The target is the acid stress protein IbaG from Buchnera aphidicola: MQLDKIQNTIKNQLNLKKVLISNHNNHFLITAIGNSFIGMNSLKRQKSIYKILMPYFLTKEIHAVQIQAYTVSEWDQKKFNEK

The starting nanobody, numbered sequentially along its chain: DVQLVESGGGSVQAGGSLRLSCAASGKSLSRFIVGWFRQAPGKEREGVAAGVSKFGITYYADSVKGRFTVSLDNAENTVYLQMNSLKPEDTALYYCAAMETRATSRDRNDPHIYWGQGTQVTVSS

Computed backbone of the complex, before any changes:
Amino acid sequence: MQLDKIQNTIKNQLNLKKVLISNHNNHFLITAIGNSFIGMNSLKRQKSIYKILMPYFLTKEIHAVQIQAYTVSEWDQKKFNEK
Amino acid sequence: DVQLVESGGGSVQAGGSLRLSCAASGKSLSRFIVGWFRQAPGKEREGVAAGVSKFGITYYADSVKGRFTVSLDNAENTVYLQMNSLKPEDTALYYCAAMETRATSRDRNDPHIYWGQGTQVTVSS
């Protein structure tokens, strides 16, 4: 599994600041952070990432995906609140 | 669990069309990534088309792009594969699959893929 390649593909195609993928028992959590999400609701943000993942679903390399997509300020606020 | 039953396979001459159906019971397909896969004799099973109903996304292998169309009818809990301009190379056993995006039980280590029994498509010259 080449998670680094998938992370870079998402980051570059969506022009994001940061993309992190963690894998726990073939459940893939994708955290995507960037201001390209400004003006997008949650559904639209998730859709943009799913479009990039479709080839990997067809090869069955991934299929259990949870997406957390934030603008930079949303991410900063989330981390601040968790302290 | 979800159970998948394919239908619509058969024999057709090259250039013809067929429409495959995959009826699901147990759970709504709107919560799955639904795909069509095929296996020709002596070859590995390959992905043909996939859809994510929640987002209205479809994706196709290059070999079928422009000829095949996947669609989902949420009310009938059925996914379709419309196959046009069929070629002898499309001859295969066609399977639908529902790929679980999250485990339905925390007792399992991996999310499950549910498969249908397959329906044969034969395209003659």

Nothing here comes from measurement; every structure and every effect on binding is a prediction.

## Round 1: V52L+M99Q

When we assess V52L+M99Q, it is predicted to bind about as strongly as the starting design. In the binder's CDR2, the longer leucine trades target M54 for Y50, while binder I33 picks up M54. In CDR3, glutamine keeps methionine's contact with target H63 and adds F57. The contacts rearrange without a net gain, so the start remains our working design.

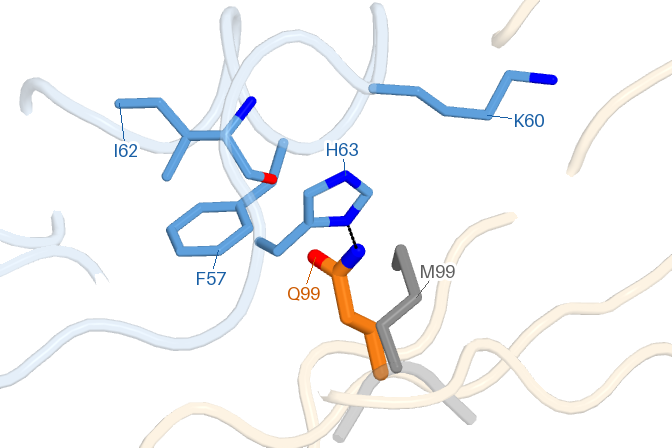
M99Q beside target F57, K60, I62 and H63, with the old side chain gray, the new one orange and the target's residues blue. In every panel, a dashed line is a polar contact in that particular model; only those that persist from model to model count as bonds in the text.

## Round 2: R102P+R108P+N109P

The sequence containing R102P+R108P+N109P is predicted to bind more tightly. All three sit in CDR3, where the old residues made at most glancing contact. Now P108 rests against target H27, and P109 meets A64 and hydrogen-bonds to H27 through its backbone. P102 stays peripheral, and binder P111 gives up A64. Proline restricts the backbone, so the loop may be better organized for binding, though we cannot credit any one substitution. This becomes the working design.

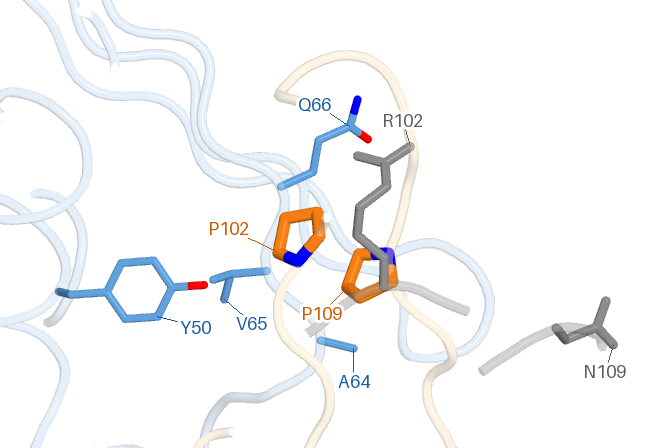
N109P and R102P near target Y50, A64, V65 and Q66, with the old binder laid onto the new pose.

## Round 3: G51Y+P111S

The G51Y+P111S variant shows poorer predicted binding. In CDR2, glycine grazed target M54, and the much larger tyrosine finds no steady partner. In CDR3, proline lay against target N26 and H27, whereas serine only skims that area. Binder D107 gains a backbone hydrogen bond to target Q66, but binder F55 loses its bond to K47. We keep neither substitution.

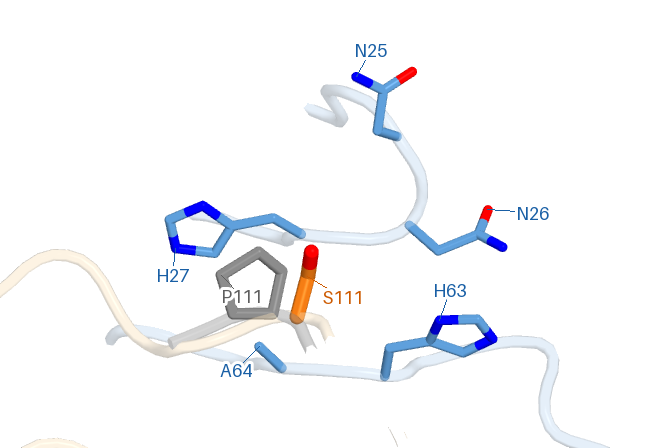
P111S with target N25, N26, H27, H63 and A64.

## Round 4: I57F+T101M

Against the working design, I57F+T101M sharply lowers predicted affinity. Binder I57, in CDR2, was nestled among K47, Y50, K51 and M54 on the target's helix, and T101, in CDR3, also touched Y50. The variant cannot be placed reliably, so we have no new contacts to read. Two larger side chains may crowd the surface around Y50. Both are dropped.

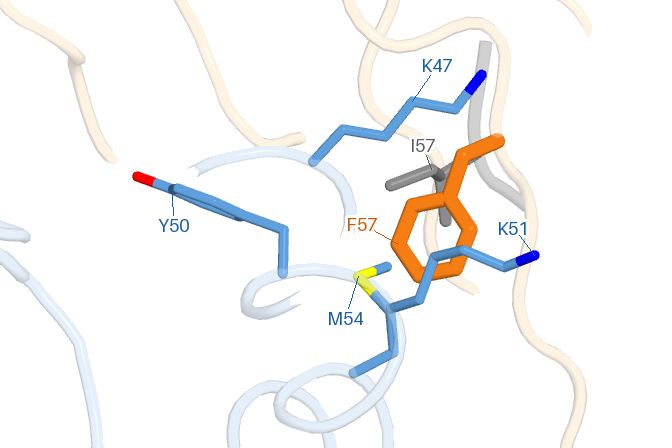
I57F near target K47, Y50, K51 and M54, with the variant laid onto the earlier design's pose.

## Round 5: Y59R+D107I+P108Q

Assessed next, Y59R+D107I+P108Q is expected to bind far less strongly than the working design, and its placement is uncertain. Binder Y59, in CDR2, covered target M54, P55 and L58, a hydrophobic patch that plausibly suits an aromatic ring better than a charged arginine. In CDR3, D107 had no steady partner, while P108 touched target H27. Any of the three could contribute, and none goes forward.

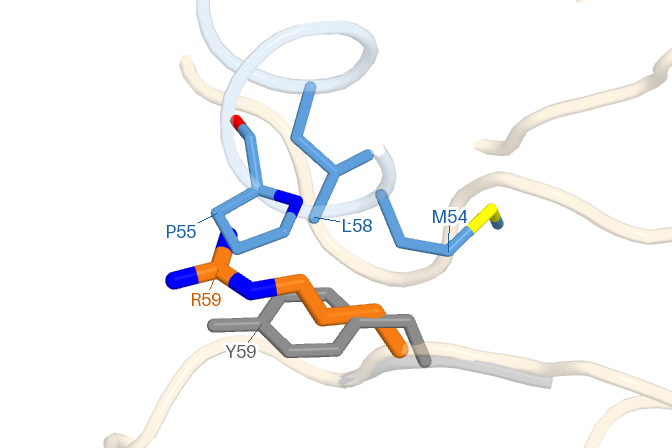
Y59R near target M54, P55 and L58, with the variant laid onto the earlier design's pose.

## Round 6: I33F+D110M

With I33F+D110M, the sequence is modelled as binding far more loosely. Binder I33, in CDR1, sat against the rings of target Y50 and F57, while D110, in CDR3, only brushed A64. Again no dependable arrangement emerges. Phenylalanine may be too bulky beside those rings, although losing the aspartate could also disturb CDR3. The working design stands.

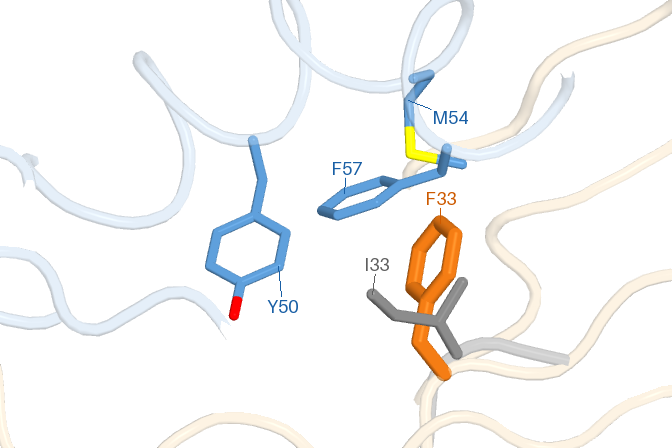
I33F near target Y50, M54 and F57, with the variant laid onto the earlier design's pose.

## Round 7: M99Q+T101I

The M99Q+T101I variant shows better predicted binding. Glutamine preserves the contact with target H63 and adds a hydrogen bond to the backbone of A64, which methionine's side chain cannot donate. Isoleucine touches target Y50 as threonine did, keeping the branched shape while offering the ring more nonpolar surface. M99Q was part of a neutral pair in round 1, so T101I or the remodelled loop may matter here. We carry both forward.

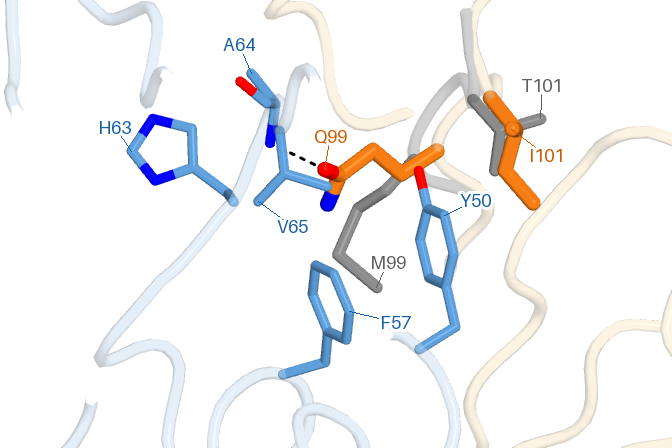
M99Q and T101I with target Y50, F57, H63, A64 and V65.

## Round 8: I57L+P109S

Relative to the new working design, I57L+P109S lowers predicted affinity. Leucine reaches the same helix residues as isoleucine, but serine only grazes target H27, where proline engaged H27, A64 and V65. The binder shifts: its Q99 gains a hydrogen bond to target H63's backbone, but I33 leaves target Y50 and R106 loses its backbone bond to target Q66. The missing proline is a plausible cause, and we discard the pair.

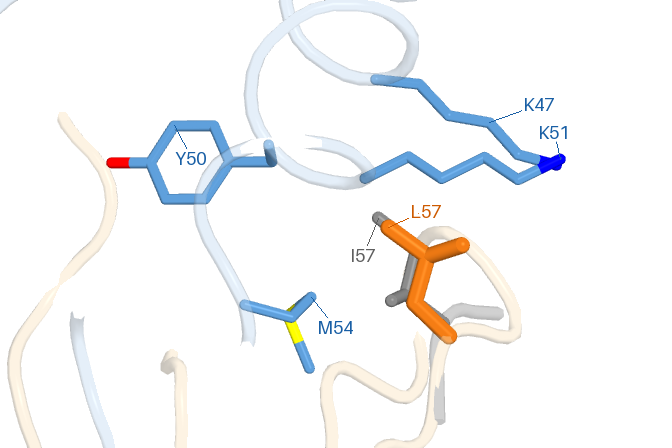
I57L with target K47, Y50, K51 and M54.

## Round 9: V52L+S105P

When we assess V52L+S105P, it is predicted to bind more strongly than the working design. As in round 1, leucine moves from target M54 to Y50, and binder I33 takes up M54. In CDR3, proline retains serine's backbone hydrogen bond to target Q66 and adds contact with Q46. Its ring may steady the loop while supplying extra surface, though its effect is not isolated. Both join the working design.

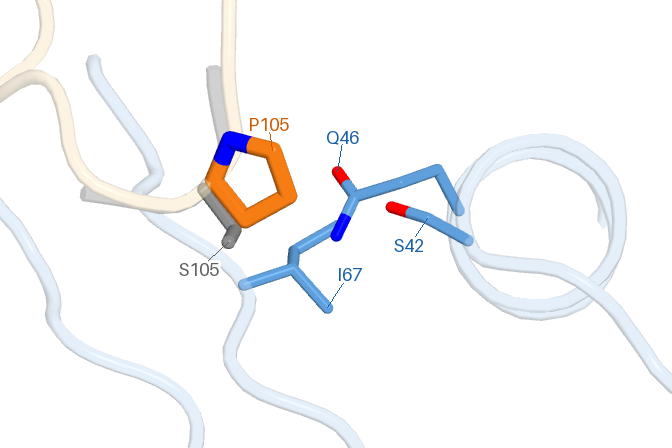
S105P with target S42, Q46 and I67.

## Round 10: P109N+P111A

The sequence containing P109N+P111A is predicted to bind much more loosely. Asparagine makes a backbone hydrogen bond to target H27 but gives up proline's snug fit against H27, A64 and V65. Alanine only brushes target N26, which P111 touched firmly. Binder P102 and I113 gain contact with target Q66 and H63 respectively, apparently too little to compensate. Both prolines stay.

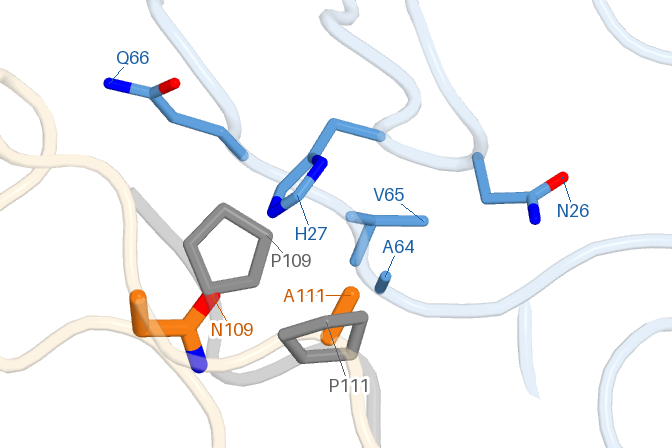
P109N and P111A with target N26, H27, A64, V65 and Q66.

## Round 11: D107E+P111G

The D107E+P111G variant shows essentially unchanged predicted binding. Binder position 107 hydrogen-bonds to target Q66 through its backbone, and glutamate preserves both that bond and the negative charge. Glycine at 111 loses target N26 and only skims H27 and A64. That suggests P111 is dispensable in this setting, and points toward position 109 in the previous round. We leave the working design as it is.

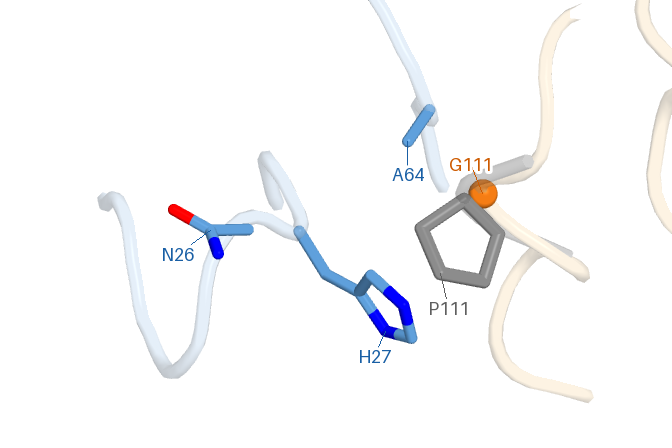
P111G with target N26, H27 and A64.

## Round 12: G51V+P111I

Taking the working design as baseline, G51V+P111I lowers predicted affinity. Valine, like glycine, hardly reaches target M54. Isoleucine exchanges target N26 for H27, A64 and Q66, with a backbone hydrogen bond to H27. But its neighbours adjust: binder P109 leaves target A64, and binder P105 moves onto target L29, Q66 and I67, losing Q46 and its hydrogen bond to Q66. The new contacts may cost better ones, and we keep neither substitution.

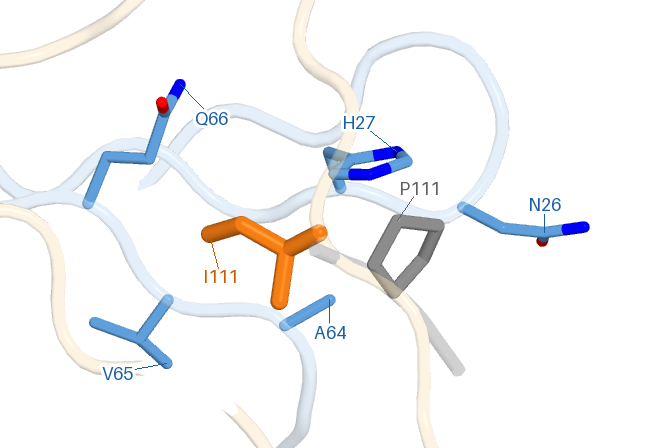
P111I with target N26, H27, A64, V65 and Q66.

## Round 13: I57L+I101P+P111R

On assessment, I57L+I101P+P111R is expected to bind far less strongly than the working design. Leucine keeps isoleucine's helix contacts and adds target K47, and arginine swaps target N26 for H27. Proline at 101, however, largely withdraws from target Y50. Despite gains elsewhere, binder I33, Q99 and P105 lose target M54, F57 and Q46 respectively. Proline may distort this stretch of CDR3, though the blame cannot be separated. All three are dropped.

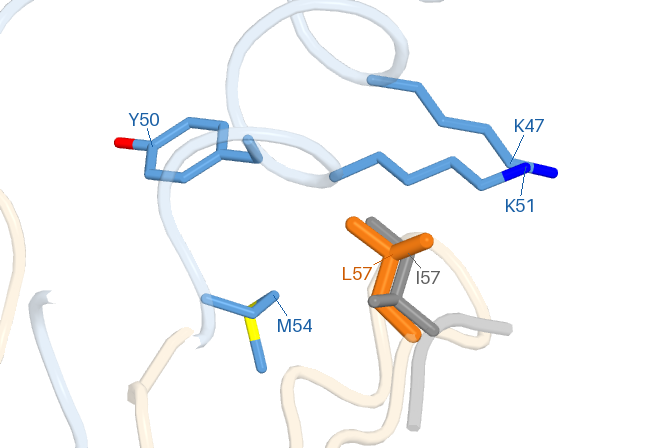
I57L beside target K47, Y50, K51 and M54.

## Round 14: I33V+G51Y+P108S

With I33V+G51Y+P108S, the sequence is modelled as binding more loosely. Binder I33 spanned target Y50, M54 and F57; the shorter valine retains only F57, although binder L52 picks up M54. Tyrosine at 51 and serine at 108 remain as marginal as the residues they replace. Binder Q99 also loses its hydrogen bond to target A64. Thinner hydrophobic contact could explain the decline, and the working design stays.

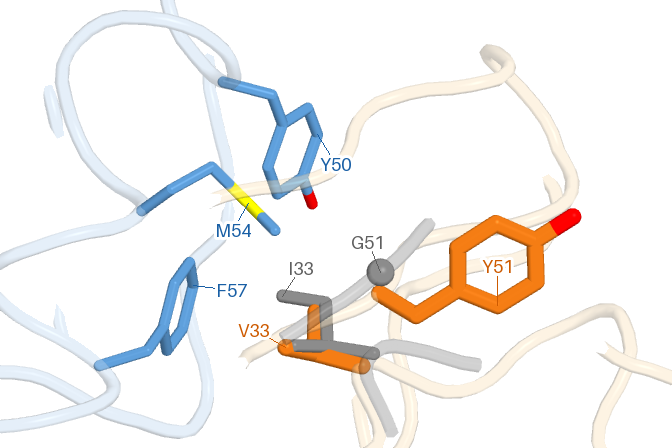
I33V and G51Y with target Y50, M54 and F57.

## Round 15: P102M+P109L

The P102M+P109L variant shows much poorer predicted binding. Methionine reaches target Q46 from a previously peripheral position, but leucine holds none of P109's contacts with target H27, A64 and V65. Binder P105 loses Q46, and both P105 and R106 lose their backbone hydrogen bonds to target Q66. Hydrophobicity alone seems a poor stand-in for proline's hold on the loop's shape. Neither substitution is kept.

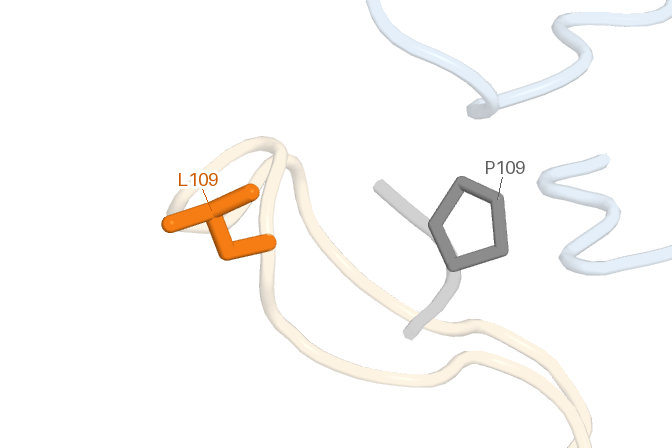
P109L, with the old binder laid onto the new pose and no target residue close enough to draw.

## Round 16: L52Q+F55I+I113K

Compared with the working design, L52Q+F55I+I113K greatly lowers predicted affinity. Polar glutamine abandons target Y50. At 55, also in CDR2, isoleucine keeps target K47 and Y50 but lacks phenylalanine's reach to L43 and Q46, and the backbone hydrogen bond to K47 disappears. CDR3 position 113 is marginal before and after, while binder Q99 loses target H63 and its bond to A64. Reduced cover of the helix is a likely contributor. We drop all three.

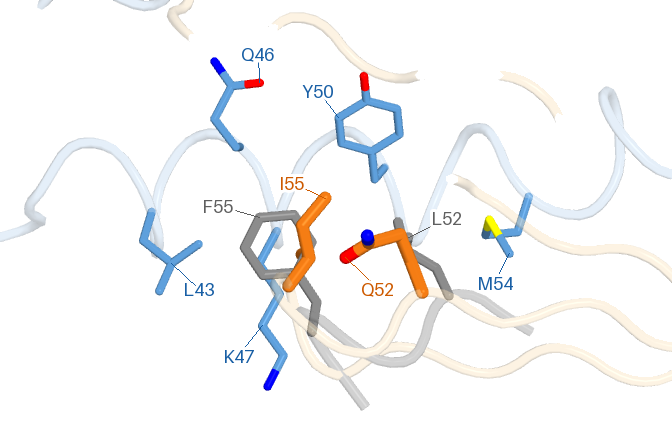
F55I and L52Q with target L43, Q46, K47, Y50 and M54.

## What the predictions favor

The best design comes from round 9 and carries V52L+M99Q+T101I+R102P+S105P+R108P+N109P. Its interface is modelled with confidence, and it is predicted to bind far better than the start: DVQLVESGGGSVQAGGSLRLSCAASGKSLSRFIVGWFRQAPGKEREGVAAGLSKFGITYYADSVKGRFTVSLDNAENTVYLQMNSLKPEDTALYYCAAQEIPATPRDPPDPHIYWGQGTQVTVSS

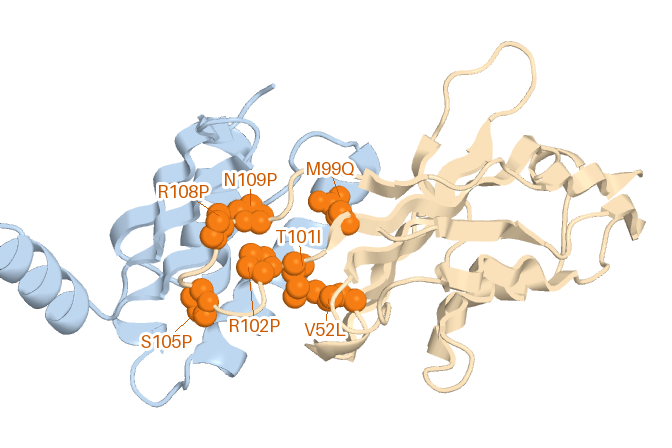
The whole final complex, with the target pale blue, the binder pale orange and the side chains that differ from the start as orange spheres.

The predictions favor close-fitting hydrophobic cover over the target's helical surface from L43 to L58. Target Y50 is the hub, met by binder I33, L52, F55, I57 and I101. Branched aliphatic side chains suit 33, 52, 57 and 101, while aromatic rings suit 55, which extends to target L43, and 59, which covers M54, P55 and L58. Framework F37 and W115 flank target K60.

Along the target's strands, the predictions favor a proline-rich CDR3 with well-placed hydrogen bonds. Binder Q99 bonds to the backbone of target A64, the backbone of binder 105 to 107 engages target Q66, and binder P109 fits against target H27, A64 and V65.

What to avoid is less certain, because substitutions always came in groups. Every variant replacing P109 or enlarging G51 fares worse, as do those that resize I33, replace I57, remove the ring at 55 or 59, or put glutamine at 52 or methionine or proline at 101. Across these rounds, extra contacts bring no predicted benefit when the binder loses its fit around target Y50 or its backbone bonds to target Q66.